# Reading a binder interface on a sigma factor domain

A lone tryptophan sits on one helix of our target, a bacterial RNA polymerase sigma factor 70 region 4 type 2 domain-containing protein. Around it lie aromatic and aliphatic side chains, bordered by charged ones. Every structure and binding outcome here is computed, not measured.

The target: MRNKAQYSLDCDDGIEYSACQHEPSPQELLERKELFYHLWNALNSLPEVQGVRVEAHLILGKSYTRIAKEQGADRSAVRRSVKRGKTAMKKYLKKVL

The starting design, an 85-residue minibinder: SDAETALTESILDNILDFDDDDDVSPIQEAAAAVFRGPPNEVGERMMKRLERRHREELERFRREFREKHGREPSYYDIYLFLIRQ

The predicted pose of the binder on its target:
């Protein structure tokens, strides 16, 4: 098929399908799911309050300020808790990845 | 392989960018991929956790979504609702 060049079906064909143009490759999707499985286990290894804060920040994208408001906690304490949780998760992930 | 190790370290370094509140994190991209794709154990466990934590909001969201769209929201629909909150 002359392929690709002739068609550049790179954007690919069905094109307007739901803005899929930025869709990761199958290999990237597989790697992200495996990474997420390990991230999930790392997250669950944290103390509960720290894990809730890290989940809210990393998975749900909540700001430190919003997390603090929801928990009735100090923003600086939430930020430190999340940063320490991230550090612990990295240590865990280096062991399993 | 060394290439896989280097990729893993790059991903871990991105996770540890503690002060980058404005970017979509690699973890959010991974979560989106899990919820958009075929049913899988990781997605089920994560959604159960999210549903437990956001029960009242999600009961309301599911009801409103059914009224508007005539179907149950997918895991991806639920995830998008939660990250916009």
């Amino acid at each position: 098929m002359r392929n690709k060049a002739q068609y550049s079906l790179d954007c690919d064909d069905g094109i307007e399908y739901s803005a899929c143009q930025h869709e990761p490759s199958p290999q990237e999707l597989l790697e992200r799911k495996e990474l997420f499985y390990h991230l999930w286990n790392a997250l669950n290894s944290l103390p509960e309050v720290q894990g809730v804060r890290v989940e809210a920040h990393l998975i749900l994208g909540k700001s430190y300020t919003r997390i603090a408001k929801e928990q009735g906690a100090d923003r600086s304490a939430v930020r430190r808790s999340v940063k320490r949780g991230k550090t612990a998760m990295k240590k865990y992930l280096k062991k399993v990845l | 392989s060394d290439a896989e190790t280097a990729l893993t370290e790059s991903i871990l370094d991105n996770i540890l960018d503690f002060d980058d509140d404005d970017d979509v994190s690699p973890i959010q991209e991974a979560a989106a991929a899990v919820f958009r794709g075929p049913p899988n154990e990781v997605g089920e466990r994560m959604m159960k956790r999210l549903e437990r934590r956001h029960r009242e909001e999600l009961e309301r969201f599911r009801r409103e979504f059914r009224e508007k769209h005539g179907r149950e929201p997918s895991y991806y629909d639920i995830y998008l609702f939660l990250i916009r909150q």

At the outset, the binder's helix 1 lies against target K90, L93 and L97. Helix 2 meets target F36 and L58, helix 3 covers the tryptophan, W40, and helix 4 reaches target I59 and L60. Each trial makes replacements in the binder and compares the result with the incumbent, the best design so far.

## 1. Do L7Q and E29F strengthen predicted binding?

No, it stays about the same. Neither position, in helices 1 and 2 respectively, holds a steady target contact before or after, which probably explains the indifference. The starting design remains the incumbent.

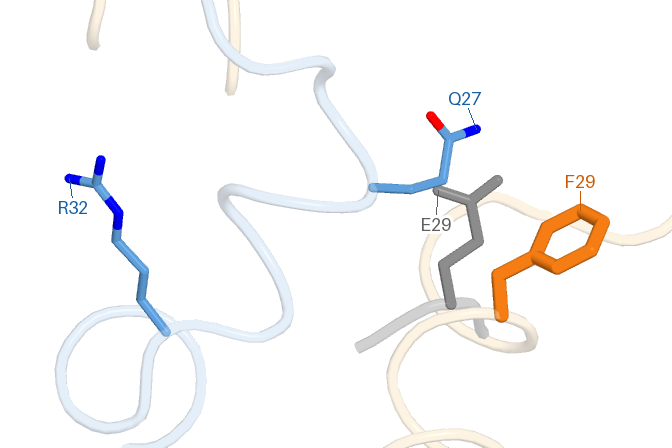
E29F near target Q27 and R32, with the old side chain gray, the new one orange and target residues blue. Each close-up shows one of several predicted models, with close polar atoms joined by dashes; a bond that most other predictions lack is treated as absent in the text.

## 2. What do Q28H and I83N do to predicted affinity?

They reduce it. In the incumbent, Q28 of helix 2 grazes target L58 through G61, while I83 of helix 4 rests on target L60. The variant cannot be placed reliably, so its contacts offer no way to assign blame.

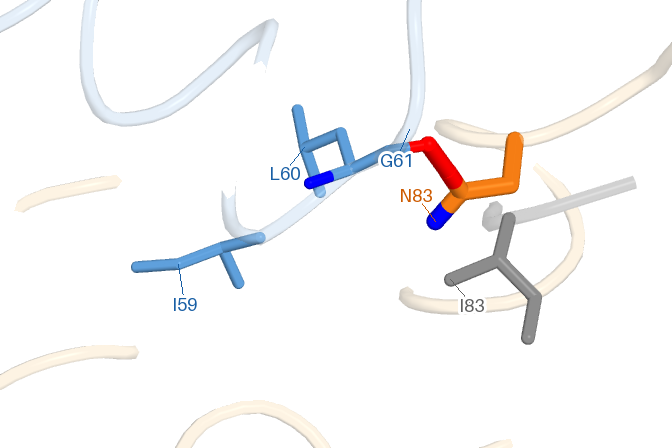
I83N beside target I59, L60 and G61.

## 3. How do I15F and L50E affect modelled binding strength?

It falls sharply, and no dependable pose emerges. The incumbent's I15, in helix 1, brushes target L39, and its L50, in helix 3, leans on target L60. A charge against that leucine may be costly, though the bulkier phenylalanine could also be responsible.

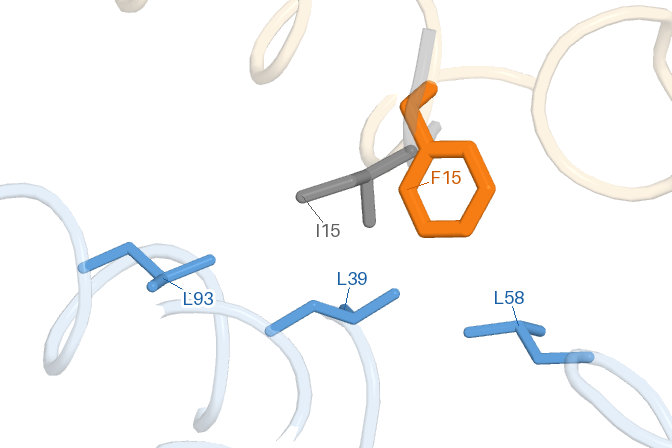
I15F with target L39, L58 and L93.

## 4. Do R45Q and I83S strengthen predicted binding?

Yes, and this design becomes the incumbent. In helix 3, R45 only skims target Y37 and W40, whereas Q45 settles against both, perhaps because a shorter, neutral side chain fits these rings better. S83 gives up most of the isoleucine's contact with target L60, but binder Y79 now packs there. Binder R53 also gains a salt bridge to target E55. The replacements share the credit.

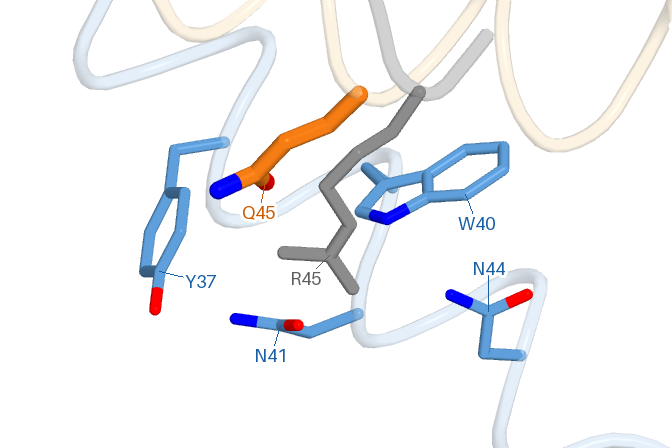
R45Q among target Y37, W40, N41 and N44.

## 5. What do D20N and A31D do to predicted affinity?

They reduce it greatly, leaving the pose uncertain. The incumbent's loop residue D20 touches target H57 and hydrogen-bonds to target Y64, while A31 of helix 2 sits at the edge of target F36 and I59. Losing the loop's charge could hurt, as could adding one beside those greasy residues.

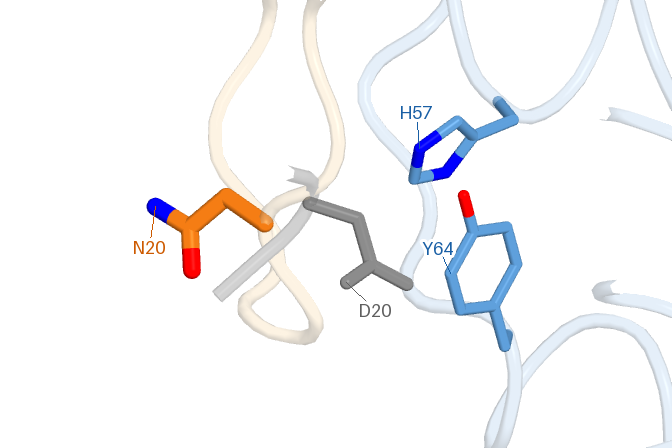
D20N next to target H57 and Y64.

## 6. How do I11L and E51Q affect modelled binding strength?

It rises greatly, giving a new incumbent. In helix 1, I11 contacts target L35, but L11 reaches target L39, L58 and I59. The pose shifts, bringing binder T8 onto target L35 and F36, and moving binder L12 from target L93 to L35.

Position 51, in helix 3, has no lasting contact either way. Leucine's different branching therefore looks the likelier cause, seating helix 1 in the hydrophobic patch, although it is not tested alone.

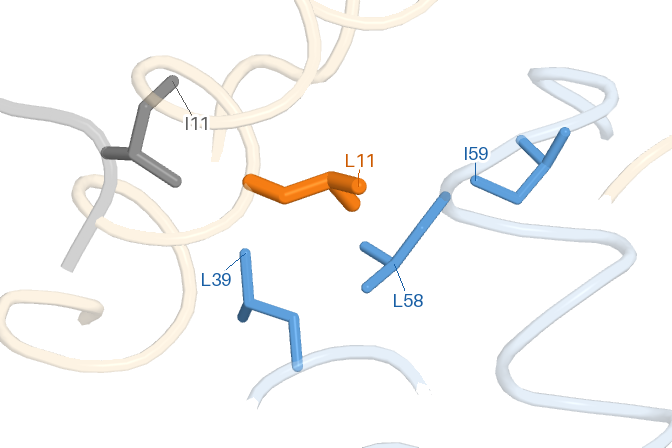
I11L with target L39, L58 and I59, the old binder laid onto the new pose.

## 7. Do T8M and F18T strengthen predicted binding?

No, it is about level, and the incumbent stays. M8 keeps the threonine's contacts with target L35 and F36 and adds L39, but binder L11 and L12 lose L39, suggesting a mere trade. In the loop, F18's packing on target T87 gives way to a glancing contact between T18 and target K90.

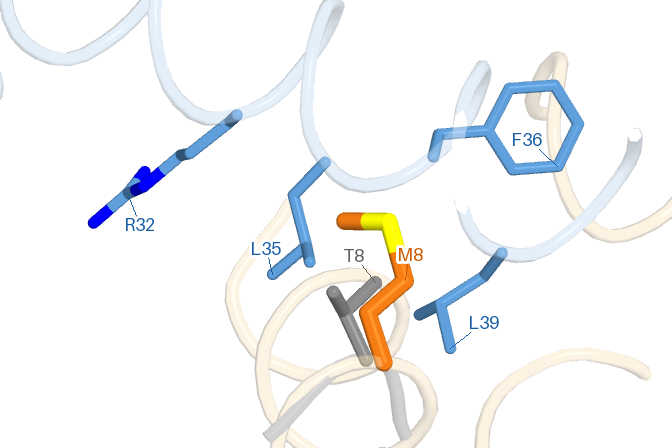
T8M with target R32, L35, F36 and L39.

## 8. What do L11I and L16F do to predicted affinity?

They reduce it greatly. Back as isoleucine, position 11 loses its hold on target L39, L58 and I59. Farther along helix 1, L16 offers a backbone hydrogen bond to target K90, whereas F16 spreads across target L39, L58, K86, M89, K90 and L93. The pose shifts, and binder T8 leaves target L35 and F36 for L97. Where helix 1 sits seems to matter more than how much one side chain touches.

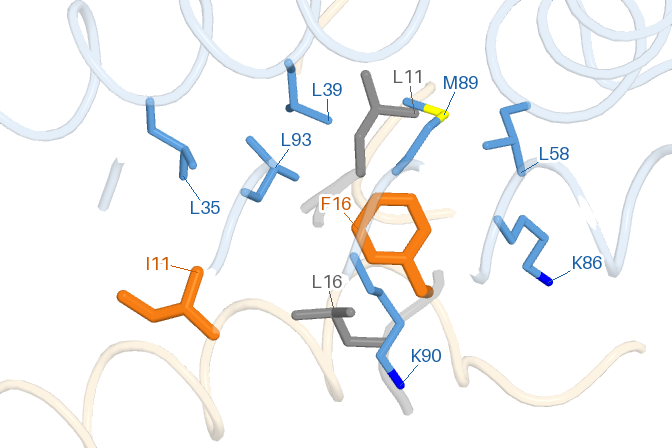
L16F and L11I with target L35, L39, L58, K86, M89, K90 and L93, the old binder laid onto the new pose.

## 9. How do R49Q and Q85H affect modelled binding strength?

It drops steeply. R49 of helix 3 lies across target W40 and L43, hydrogen-bonds to N44 and forms a salt bridge with E55. Q49 keeps W40 and hydrogen-bonds to N44 and E55, but loses L43 and the charge pairing, plausibly an important loss. At the binder's tail, H85 lacks the glutamine's hydrogen bond to target G61's backbone. The pose also shifts, taking binder T8 off target L35 and F36.

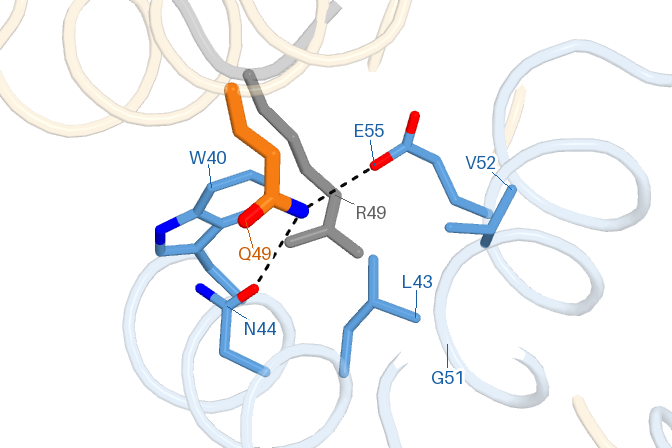
R49Q among target W40, L43, N44 and E55.

## 10. Do I27L and Y79L strengthen predicted binding?

No, it gets much weaker. In helix 2, L27 extends the isoleucine's contact with target L58 to F36, L39 and I59. In helix 4, L79 cannot make the tyrosine's hydrogen bond to target I59's backbone, and scarcely reaches I59 or L60. The pose shifts and binder L11 loses target L39. L27 may be competing for that patch, or the missing tyrosine may loosen the fit.

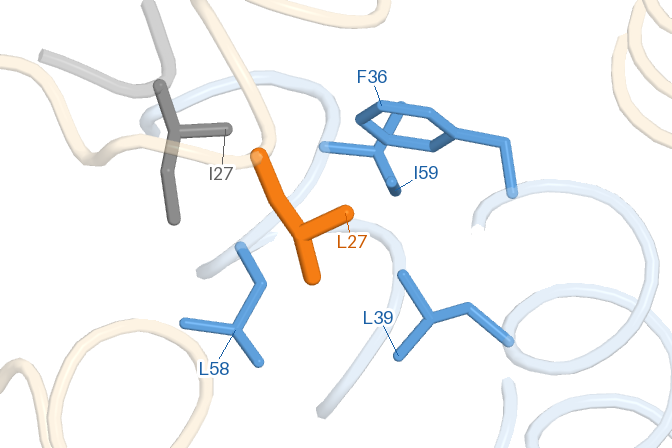
I27L against target F36, L39, L58 and I59.

## 11. What do F18M and H54F do to predicted affinity?

They reduce it greatly, and no trustworthy pose remains. The incumbent's F18 rests on target T87, while H54 of helix 3 lightly meets target E55 and L60. Since threonine at 18 is tolerated in trial 7, suspicion leans toward placing a nonpolar ring near the target's glutamate.

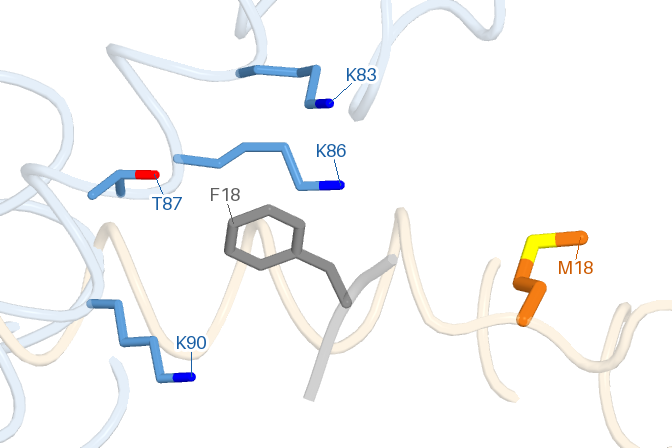
F18M near target K83, K86, T87 and K90, the variant laid onto the earlier design's pose.

## 12. How do F18L and D20E affect modelled binding strength?

It is essentially unaffected, so the incumbent stands. L18 keeps the contact with target T87 and adds K86 and K90. E20 loses the aspartate's salt bridges to target R79 and K83, while binder D22 gains a hydrogen bond to target Y64. This loop appears able to trade contacts while staying acidic.

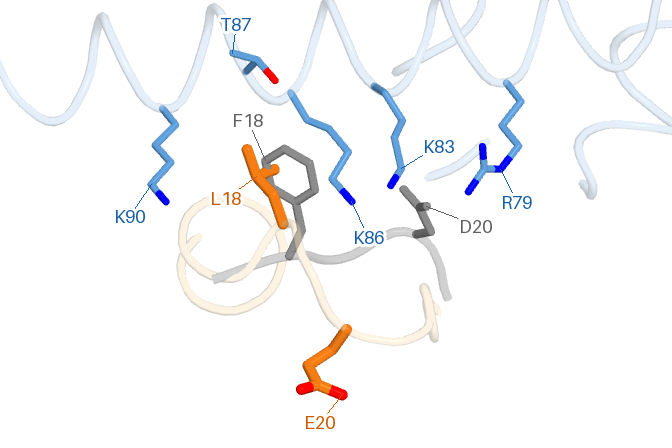
F18L and D20E with target R79, K83, K86, T87 and K90.

## 13. Do D20Q and H54K strengthen predicted binding?

No, it weakens severely, and the variant's position is unclear. Q20 removes the charge that pairs with target R79 and K83, and K54 replaces the histidine near target E55 and L60. Both neutral amides tried at 20 accompany large losses, whereas glutamate does not, hinting that charge matters. Still, both replacements at 54 accompany large losses too.

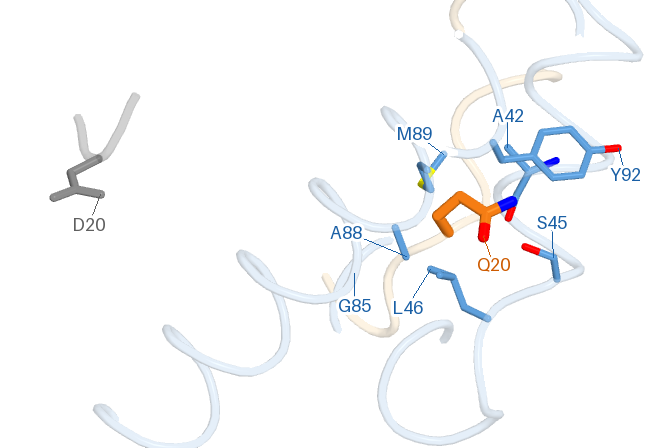
D20Q with target A42, S45, L46, G85, A88, M89 and Y92, the variant laid onto the earlier design's pose.

## 14. What do M46I and R53K do to predicted affinity?

They raise it, and this helix 3 pair joins the incumbent. I46 keeps the methionine's contacts with target F36 and W40 but drops I59. R53 bridges target E48 and E55 and touches V52, whereas K53 concentrates on E48. Binder R49 gains a hydrogen bond to target G51's backbone, and binder I15 moves onto target L58. The shorter side chains may let their neighbors settle, but the contacts do not single out either replacement.

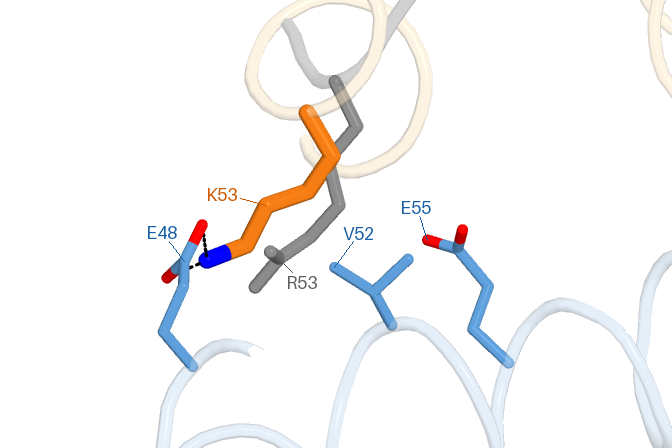
R53K with target E48, V52 and E55.

## 15. How do R49L and Y79R affect modelled binding strength?

It decreases greatly, with no credible pose. Leucine cannot reproduce R49's polar bonds to target N44, G51 and E55. Arginine at 79 puts a charge where the tyrosine ring lies on target I59 and L60. Either change could plausibly account for the loss.

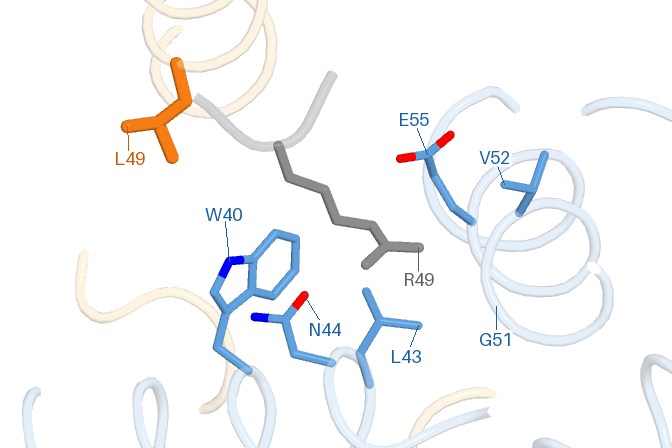
R49L among target W40, N44, G51 and E55, the variant laid onto the earlier design's pose.

## 16. Do D22V and Q85D strengthen predicted binding?

No, it barely changes, and the incumbent is kept. V22 loses the aspartate's hydrogen bond to target H57 and salt bridge to K86. Neighboring binder D21 picks up target Y64 and R79, perhaps compensating. Position 85 makes only faint contact with target R66 in either form.

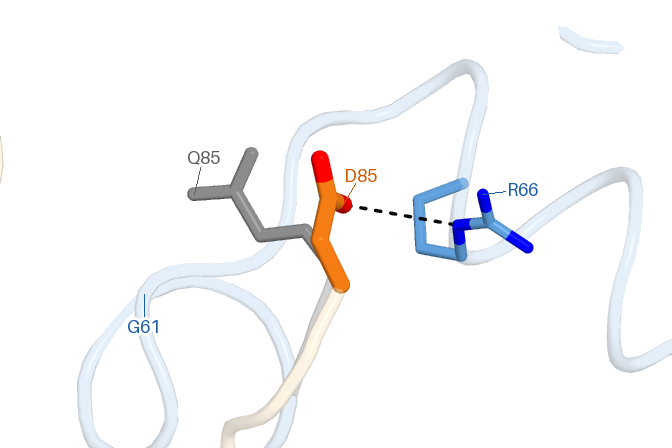
Q85D near target G61 and R66.

## 17. What do D22E and R49H do to predicted affinity?

They reduce it. E22 loses target H57 and K86, but so does the tolerated valine, which points toward position 49. H49 still touches target W40 and hydrogen-bonds to E55, yet lacks the salt bridge and misses L43, N44 and G51. Histidine is probably too short and too weakly charged to stand in for arginine.

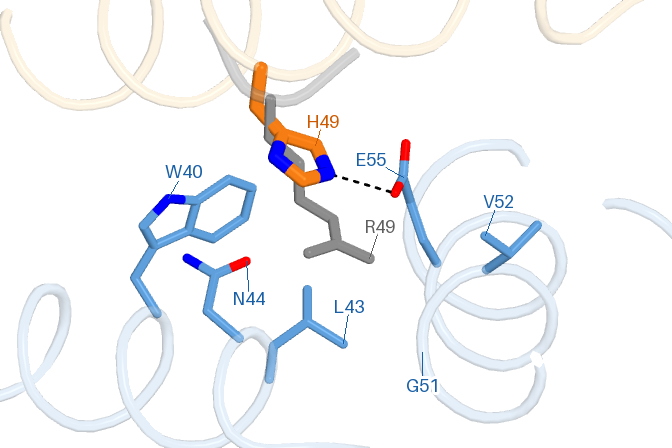
R49H among target W40, L43, N44, G51 and E55.

## 18. How do L12D and I27Y affect modelled binding strength?

It falls a long way, and the complex cannot be modelled with confidence. The incumbent's L12 nestles against target L35 and L39, and its I27 against target L58. An aspartate among leucines is likely unfavorable, and a tyrosine may crowd the same patch.

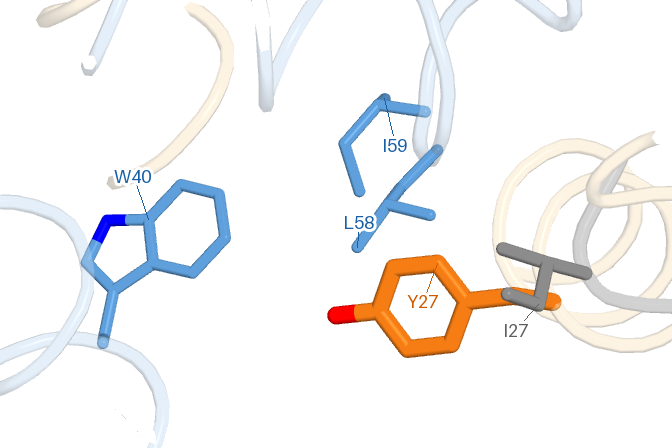
I27Y with target W40, L58 and I59, the variant laid onto the earlier design's pose.

## 19. Do T8M and L50Y strengthen predicted binding?

No, it gets weaker. M8 again adds target L39 while binder L11 and L12 lose it, and binder T5 stops packing on target R32. Y50 retains the leucine's contacts with target E55 and L60 and adds a hydrogen bond to E55. T8M is tolerated in trial 7, so the tyrosine's bulk is suspect, though the incumbent has changed since then.

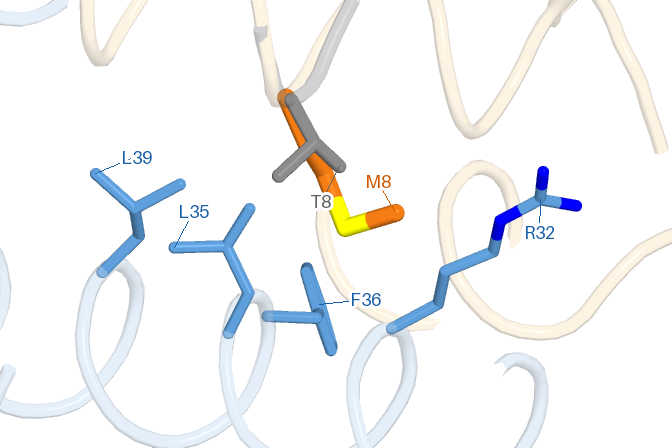
T8M beside target R32, L35, F36 and L39.

## What the target wants

The best design comes from trial 14 and carries I11L, R45Q, M46I, E51Q, R53K and I83S. It is predicted to bind far better than the starting design, with a confidently modelled interface.

Its sequence: SDAETALTESLLDNILDFDDDDDVSPIQEAAAAVFRGPPNEVGEQIMKRLQRKHREELERFRREFREKHGREPSYYDIYLFLSRQ

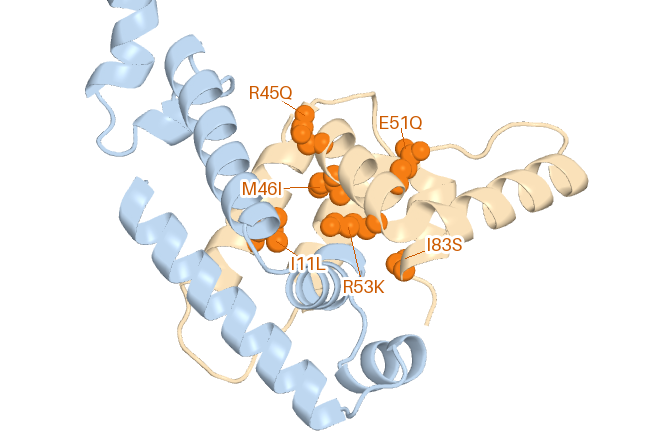
The final complex, with the target pale blue, the binder pale orange and side chains that differ from the start as orange spheres.

The predictions favor moderately sized aliphatic side chains on the target's L35, L39, L58 and I59 patch: binder L11, L12, I15 and I27, with T8 at the edge. The target's aromatic F36, Y37 and W40 suit binder Q45 and I46.

They also favor binder R49, long enough to cross target W40 and charged to pair with E55, and K53 opposite target E48. Around target L60, they favor binder L50 and Y79, the latter combining ring packing with a hydrogen bond to the target's backbone. Binder H54 is worth keeping near target E55, as is an acid at binder position 20, facing the target's basic residues. Binder positions 7, 18, 22, 29 and 85 look more forgiving.

Because replacements come in pairs, these preferences are inferences. The predictions argue against putting charges on the hydrophobic patches, shortening R49, replacing Y79, or adding bulk that draws helix 1 away from target L35 and F36.